Antibody substitutions at the surface of a chemokine-like protein

The target was a chemokine interleukin-8-like domain-containing protein from Percomorphaceae: MKATVGLLLLLLTVYCWAAGRKSVTPGECCFHFFTGRIPVNNIVSVTKTHSDCLEKGFVVHTAKGKRFCVGHSVTWAQDAFNKEQNSD

The starting binder was an antibody Fv: VH: EVQLVESGGGVVQPGRSLRLSCAASGFTFSYFNMHWVRQAPGKGPEWVAVIWSDGSRTHSADSVKGRFTISRDNSFNTLYLQMNSLGPEDTAVYYCARGSGVIDSSLYDAFLDFWGQGTLVTVSS VL: QSVLTQPPSVSGAPGQRVTISCTGSSSNIGAGYHVHWYQQLPGRAPKLLIFDDDFWQSGVPDRFSGSKSGTSASLAITGLQTEDEAYYYCQSSDGSTGELVFGGGTKVTVL

Backbone model:
């Protein structure tokens, strides 16, 4: 059990290193951006992409279980992000 | 600007083969699953096949399985459909379509956010 | 035979509301798969209008709206305009076949 987990972690580390810069951990990056509109009542959470990402934006998690990358300049996403920060 | 341009359609006799191409531009082709969809005259669209963004997997409709092969070349931003053993039931406009470009895109819940202009395939004796 | 059932046509006067139904089964819409809607103008390719039941593609005005319940979905067009005259297709996924499935289309006529 413990040896199997150790091998899996090693394989994942080697895979990430070999695959190059397509994915940046620990935060999520966006590589293409959604341009449609999502009903406000369907938005569960809005988070910013990691500060180290090449392109800045939002990750919008919906009540339908999907996640969308939205550009940092998109006003409805900015508004949703700001409301979430202020809602507690 | 996203563009998808199909080519290779034409008139062929039953039993023959045809290869369709779709040139993609205006987006990073290798990030998207790609589909072929066909539309017979006067009818609604019919899904034909999908290929994963990295080309590692494909899935085809039962109506074309074993006869049609979807493929892609990410170096040249091109999608292909090899169509063998064509019959009259294959007469349609064939569209190249881009699968939904979201983080958690699933084959089994996909929508097609951009379609090409289509290329006509006519199978007649 | 299309997997999803749509009425062949609906009509309305300018400014009115029309709705288009899309009926599936327990293996597609009834299994919880989302419904997407496409507009096809004469001689053109289909264009995505509504996705994931009620989300809008870029550039789609608010007078188009989608909904889903049970094994059926609906597209509503309010404030009907002459440029809305087109064919409309619903699409979902089918868990039993692993395929994308379409409706046969509905012609919207503006009187």
């Amino acid at each position: 059990m413990k040896a199997t987990v150790g091998l899996l972690l090693l394989l994942l580390t080697v895979y990430c290193w070999a695959a190059g810069r397509k994915s940046v951990t620990p935060g999520e990056c966006c590589f293409h951006f959604f341009t449609g509109r999502i009903p406000v009542n369907n938005i569960v959470s809005v988070t910013k992409t990691h500060s180290d990402c090449l392109e800045k934006g939002f990750v919008v998690h919906t009540a339908k279980g999907k996640r969308f990358c939205v550009g940092h300049s998109v006003t409805w996403a900015q508004d949703a992000f700001n409301k979430e920060q202020n809602s507690d | 600007e996203v563009q998808l341009v199909e080519s290779g359609g034409g008139v062929v006799q039953p039993g023959r083969s045809l290869r369709l191409s779709c040139a993609a531009s205006g987006f990073t082709f290798s990030y998207f699953n790609m589909h072929w969809v066909r539309q017979a005259p006067g009818k609604g669209p019919e899904w034909v096949a999908v290929i994963w963004s990295d080309g590692s997997r494909t899935h085809s409709a039962d109506s074309v399985k074993g006869r049609f092969t979807i493929s892609r070349d990410n170096s040249f931003n091109t999608l292909y459909l090899q169509m063998n053993s064509l019959g009259p039931e294959d007469t349609a406009v064939y569209y190249c379509a881009r699968g939904s470009g979201v983080i958690d895109s699933s084959l089994y819940d996909a929508f097609l956010d951009f379609w090409g202009q289509g290329t006509l395939v006519t199978v007649s004796s | 035979q299309s997997v999803l059932t749509q009425p062949p046509s609906v009509s309305g006067a300018p400014g009115q509301r029309v709705t288009i139904s899309c009926t599936g089964s327990s293996s597609n819409i009834g299994a919880g798969y989302h419904v997407h809607w496409y507009q096809q103008l004469p001689g053109r390719a289909p264009k995505l209008l509504i996705f994931d039941d009620d989300f809008w593609q870029s550039g789609v005005p608010d007078r188009f709206s989608g909904s889903k319940s049970g094994t059926s979905a609906s597209l509503a067009i309010t404030g009907l305009q002459t440029e809305d005259e087109a064919y409309y297709y619903c699409q979902s996924s089918d868990g039993s076949t692993g395929e994308l499935v379409f409706g046969g289309g509905t012609k919207v006529t503006v009187l």

The site comprised a loop (F31, H32 and F34 through P39), N42 in a helix, and a basic stretch running from K64 into the strand K66, R67, F68 and C69. Target residues carry no prefix, while H: and L: mark the antibody's heavy and light chains, each numbered sequentially. All structures and effects on binding came from computational prediction, not from laboratory measurement. Each variant was built on, and compared with, the best design so far, called the working design.

1. The first variant combined G to L at position H:101, H to D at L:34 and F to G at L:55. H:G101 had grazed H32, L:H34 had rested on K64, and L:F55 had covered I38, P39, N42, T62, K64 and F68. Predicted recognition of the target was better, and this became the working design. In a shifted pose, H:L101 packed against H32, L:D34 formed salt bridges with K64 and K66, and L:G55 only brushed R37 and P39. L:D54 gained a hydrogen bond to N42, while H:D109 lost its salt bridge to K66. An acid beside the lysines plausibly helped, although no substitution was isolated.

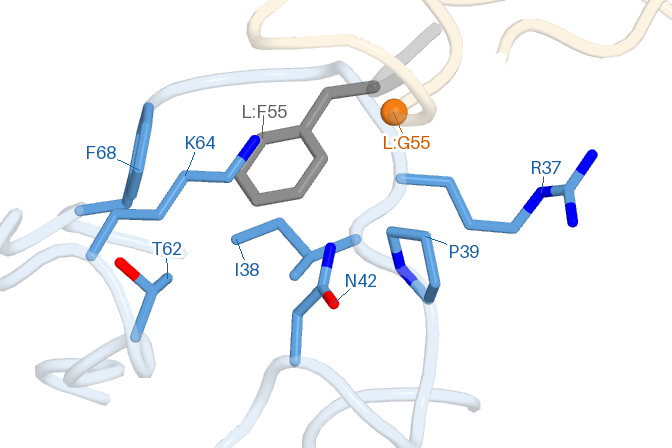
F to G at L:55 near I38, P39 and F68, with the old side chain gray, the new orange and target residues blue. Only one of the repeated predictions is pictured each time, with dashes for its possible hydrogen bonds; the text goes by what most predictions agree on, which may be fewer bonds.

2. Next came F to W at position H:111, F to Y at L:51 and D to W at L:52. Both phenylalanines had touched F34, L:F51 also met F68, and L:D52 had a salt bridge to K66 and a backbone hydrogen bond with K64. There was reason to expect much weaker binding. No reliable pose emerged, so lost charge pairing and crowding by larger rings were only possible explanations.

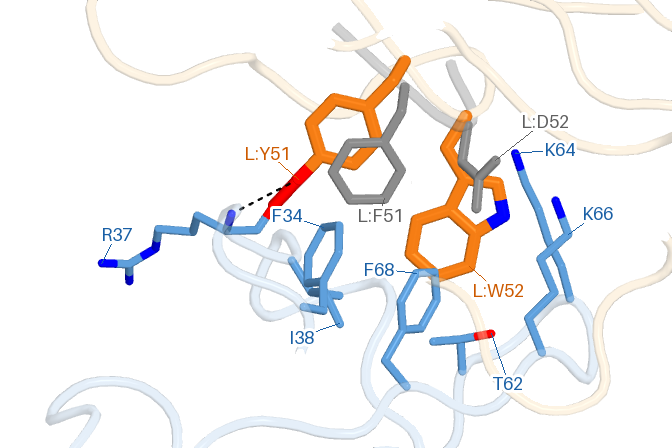
D to W at L:52 and F to Y at L:51, near F34, K66 and F68.

3. This variant carried F to A at position H:27, L to R at H:101 and W to L at L:56. H:F27 had no steady contact, H:L101 lay against H32, and L:W56 lay against R37 and P39, sharing a backbone hydrogen bond with R37. Under these substitutions, modelled binding was worse, and the pose was uncertain. Leucine may have covered the loop less fully than tryptophan, or arginine may have suited the basic site poorly.

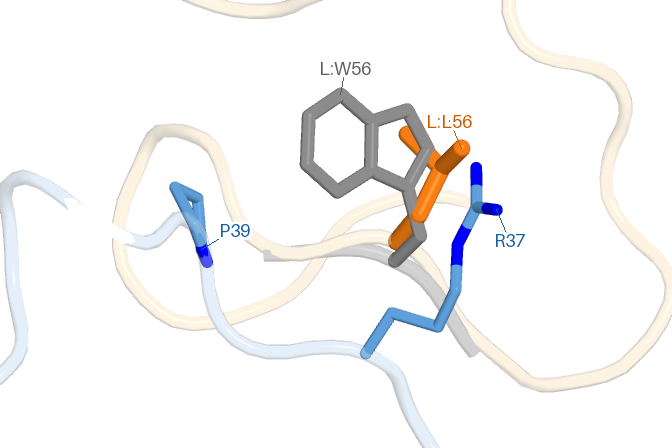
W to L at L:56, beside R37 and P39.

4. The substitutions were Y to I at position H:31, F to I at H:111 and D to T at L:54. The aromatic residues had touched F31 and F34, respectively, and L:D54 had met P39 and N42. The computed call on binding was unfavorable. Without a dependable pose, the cause remained open.

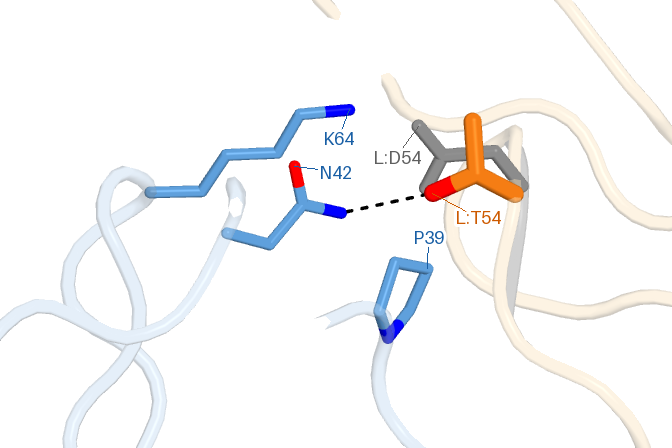
D to T at L:54, near P39, N42 and K64.

5. I to A at position H:103 accompanied D to V at L:53 and S to G at L:58. H:I103 had packed against R67, L:D53 had paired with K64, and L:S58 had touched T35. Predicted recognition was far poorer. The new contacts could not be trusted, but valine cannot form a salt bridge, and the other replacements offered less surface for packing, so either loss may have mattered.

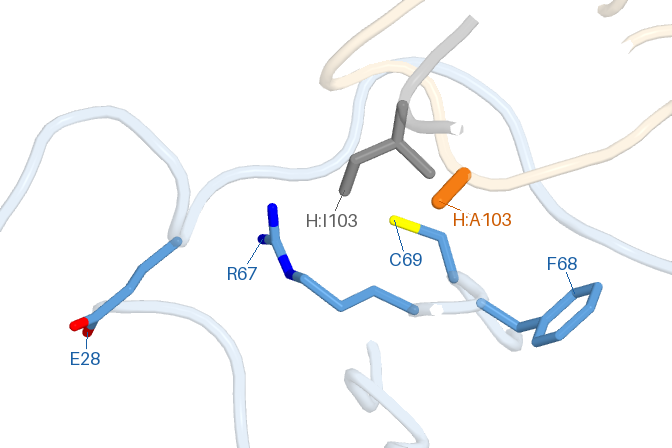
I to A at H:103, near R67, F68 and C69.

6. R to Y at position H:98 came with F to N at L:51 and D to N at L:54. H:R98 had skimmed H32, L:F51 had sat against F34 and F68, and L:D54 had met P39 and N42. Binding was expected to be much weaker, and the model placed the antibody with little confidence. A small polar amide at L:51 was probably a poor partner for aromatic rings, though its share of the loss was unknown.

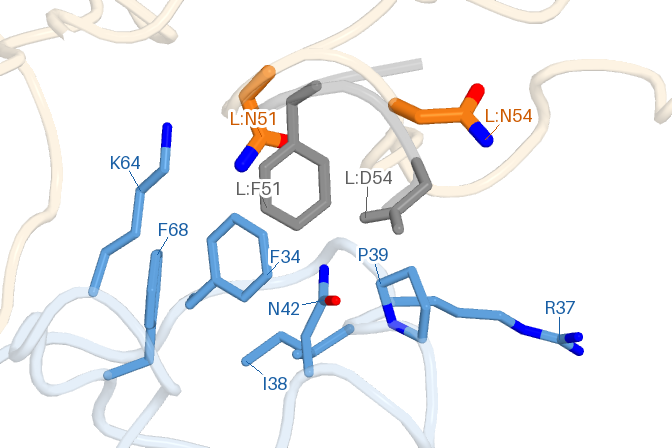
F to N at L:51 and D to N at L:54, near F34, N42 and F68.

7. Y to K at position H:31 was paired with D to W at H:109. H:Y31 had leaned on F31, while H:D109 had met K66 through packing and a backbone hydrogen bond. Under this pair, predicted binding was worse, with no trustworthy pose. Both changes made the antibody's net charge more positive, which may have been unwelcome at a basic site.

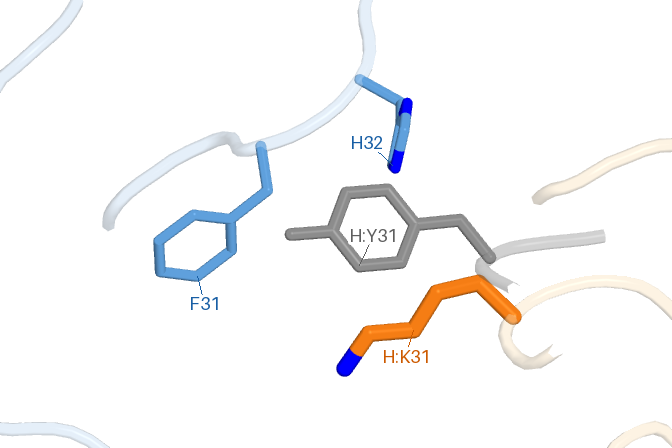
Y to K at H:31, beside F31 and H32.

8. I to W at position H:103 and D to G at L:54 replaced residues that had touched, respectively, R67 and the pair P39 and N42. The effect on binding was computed to be unfavorable. H:W103 reached both R67 and C69, but L:G54 hardly met P39 and made no hydrogen bond to N42. L:D52 lost its hydrogen bond with K64, and L:K68 came close to that like-charged residue. These polar costs may have outweighed the added packing.

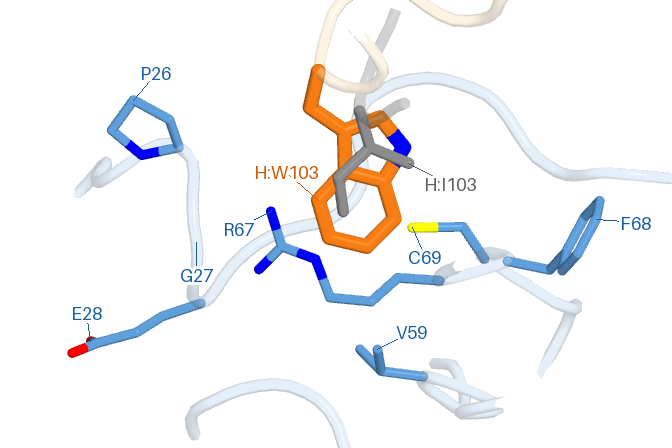
I to W at H:103, near V59, R67 and C69.

9. D to E at position L:53 and D to I at L:54 altered the salt-bridge partner of K64 and the hydrogen-bond partner of N42. In this variant, modelled recognition was poorer and the pose unresolved. Glutamate kept the charge, whereas isoleucine's side chain could not hydrogen-bond, making L:54 the likelier, but unproven, cause.

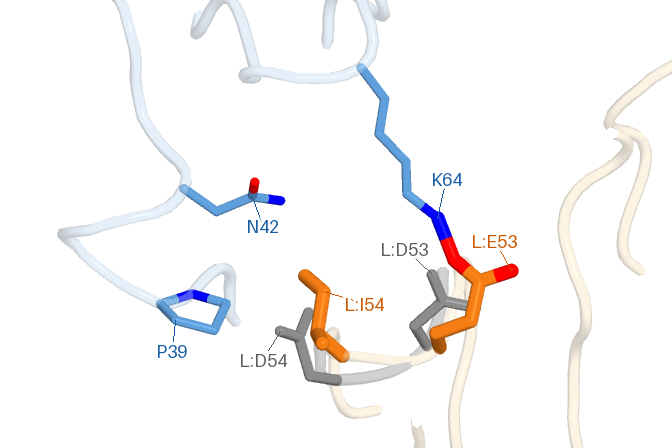
D to I at L:54 and D to E at L:53, near P39, N42 and K64.

10. I to K at position H:103 joined D to L at L:54 and W to D at L:56. H:I103 had contacted R67, L:D54 had met P39 and N42, and L:W56 had covered R37 and P39. There was reason to expect far weaker binding. No pose was convincing, but lysine near R67 could have been repelled, and the light chain had given up both a hydrogen-bond acceptor and a broad ring.

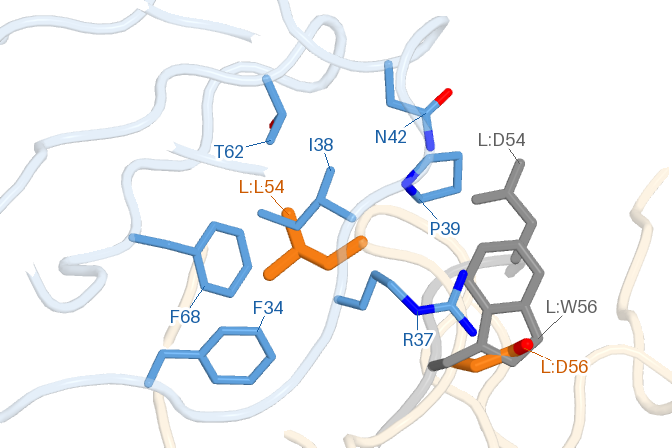
D to L at L:54 and W to D at L:56 near R37, P39 and N42, with the variant laid onto the earlier design's pose.

11. Q to A at position L:57 came with G to S at L:95. L:Q57 had lightly touched F34, T35 and G36, and L:G95 had no lasting contact. Under these substitutions, predicted binding was better, and both entered the working design, which had been unchanged since variant 1. L:A57 only grazed G36 and L:S95 had no steady partner, so the contacts did not explain the gain.

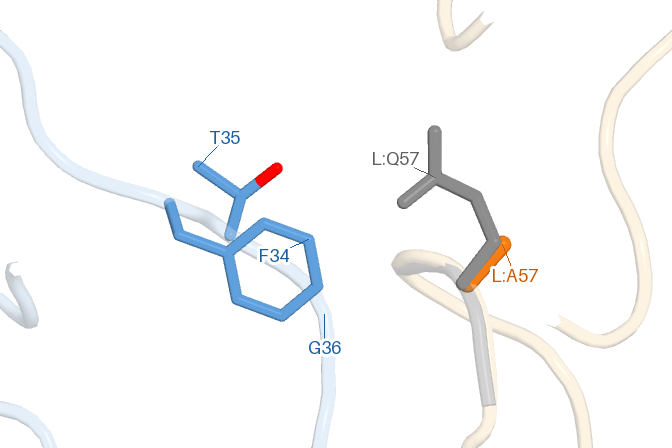
Q to A at L:57, beside F34, T35 and G36.

12. This variant combined W to S at position H:52, V to F at H:102 and D to S at H:104. H:W52 had no regular contact, H:V102 lay against K66 and F68, and H:D104 formed a salt bridge with R67. The computed call was about neutral, and the working design stayed. H:F102 kept valine's partners, while H:S104 scarcely reached R67. Either that salt bridge contributed little or another substitution offset its loss.

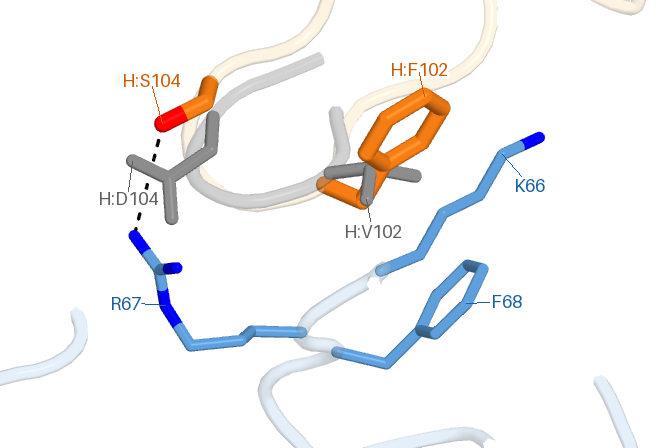
V to F at H:102 and D to S at H:104, beside K66, R67 and F68.

13. The substitutions were V to T at position H:102, I to L at H:103 and D to N at H:109. H:V102 had touched K66 and F68, H:D109 had touched K66, and H:I103 by then packed against R67 and C69, with a backbone hydrogen bond to R67. Predicted recognition was essentially intact, and nothing was carried forward. Despite a shifted pose, H:T102 still met F68, H:L103 kept isoleucine's contacts and added V59, and H:N109 made a backbone hydrogen bond with K66. Side chains of similar size apparently preserved the fit.

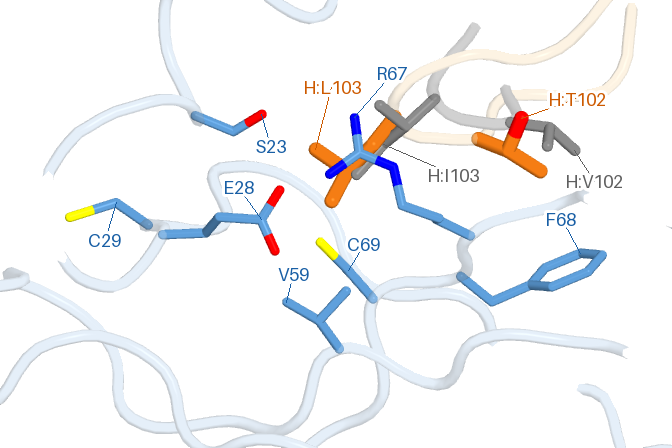
I to L at H:103 and V to T at H:102 near V59, R67 and F68, with the old binder laid onto the new pose.

14. Y to F at position H:31 accompanied I to F at H:103 and G to T at L:55. H:Y31 had touched F31, H:I103 had held R67 and C69, and L:G55 had brushed R37 and P39. Binding was expected to be weaker. H:F31 met H32 and L:T55 packed against I38 and P39, but H:F103 had no steady contact, and neighboring residues lost contacts with K66 and R67. Loosening along the strand was a plausible cause, though not through bulk alone, since tryptophan had packed there in variant 8.

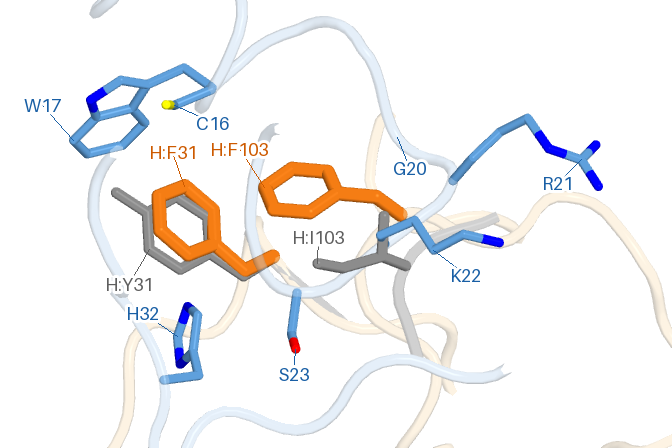
I to F at H:103 and Y to F at H:31, with W17, R21 and H32 drawn and the old binder laid onto the new pose.

15. Y to M at position H:31 joined R to W at H:98 and L to Y at H:101. H:Y31 had rested on F31 and H:L101 on H32, while H:R98 had no stable contact. Under these substitutions, modelled binding was far better, and this became the working design. The pose shifted: H:W98 took over H32, H:Y101 packed against K66 and F68, and H:M31 shared F31 with H:T28 and H:F32. The backbone hydrogen bond to R67 passed from H:I103 to H:V102. Broader aromatic packing and one less positive charge probably helped, but the credit belonged to the set.

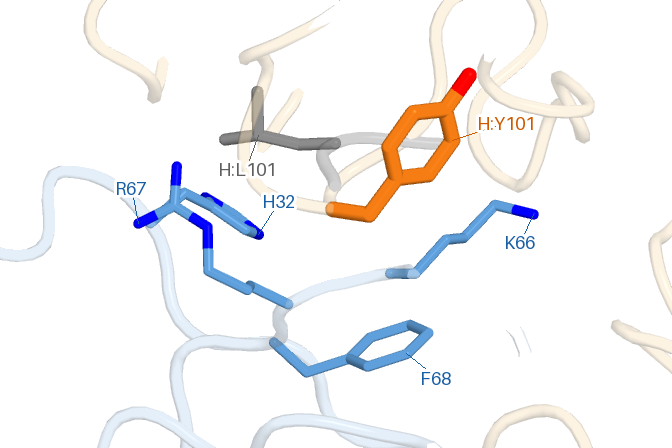
L to Y at H:101, near H32, K66 and F68.

16. M to Y at position H:31 and Y to L at H:101 restored earlier residues, alongside S to H at H:53. H:M31 had touched F31, H:Y101 had touched K66 and F68, and H:S53 had no steady partner. The predicted effect on binding was unfavorable. The restored residues kept those partners and H:H53 found none, but H:T28 lost F31 and H:F111 lost K66, even as H:D109 gained packing there. H:W98, still present, may have depended on the surrounding fit, although the added histidine clouded that inference.

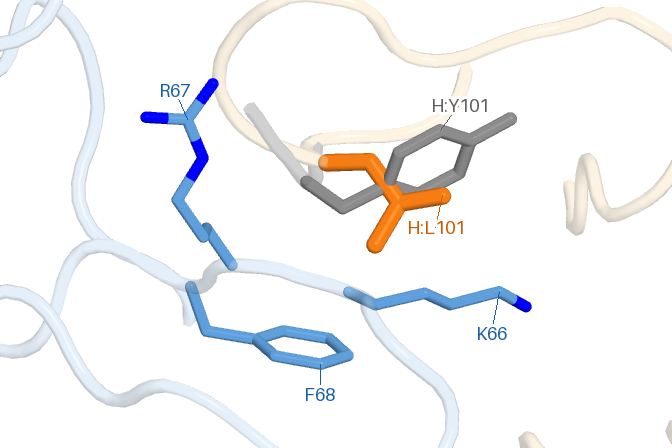
Y to L at H:101, beside K66, R67 and F68.

The best design overall was variant 15, predicted to bind far better than the start: VH: EVQLVESGGGVVQPGRSLRLSCAASGFTFSMFNMHWVRQAPGKGPEWVAVIWSDGSRTHSADSVKGRFTISRDNSFNTLYLQMNSLGPEDTAVYYCAWGSYVIDSSLYDAFLDFWGQGTLVTVSS VL: QSVLTQPPSVSGAPGQRVTISCTGSSSNIGAGYDVHWYQQLPGRAPKLLIFDDDGWASGVPDRFSGSKSGTSASLAITGLQTEDEAYYYCQSSDSSTGELVFGGGTKVTVL

It differed from the start by H:M31, H:W98, H:Y101, L:D34, L:G55, L:A57 and L:S95, and its interface was modelled with confidence.

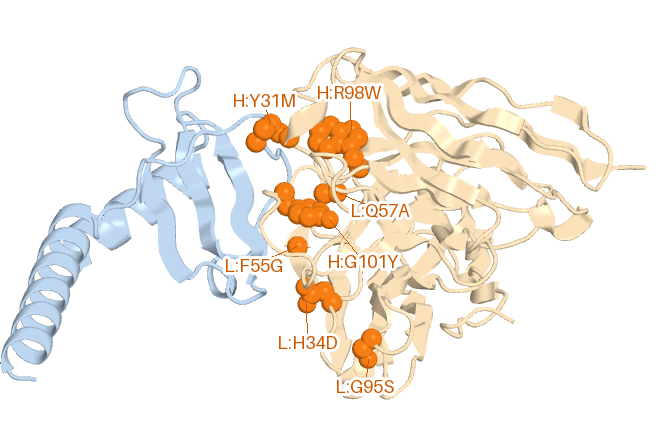
The whole final complex, with the target pale blue, the binder pale orange and side chains that differ from the start as orange spheres.

For this target, the predictions favored acids facing the basic residues: L:D34 and L:D52 at K66, L:D53 at K64 and L:D62 at R37. They also favored aromatic or other hydrophobic side chains over the target's rings, with H:M31 and H:F32 on F31, H:W98 on H32, H:Y101 on F68, H:F111 and L:F51 on F34 and F68, and L:W56 on P39. Backbone hydrogen bonds from L:W56 to R37 and from H:V102 to R67 tied down the loop and the strand, and L:D54 supplied a polar partner for N42.

The predictions disfavored variants that replaced L:D54, removed the acid at L:52 or L:53, altered L:F51, L:W56 or H:F111, or added positive charge at the interface. H:102 and H:104 were more tolerant, while at H:103 only the variant with leucine held its ground. Because substitutions always came in groups, each of these preferences remained an inference.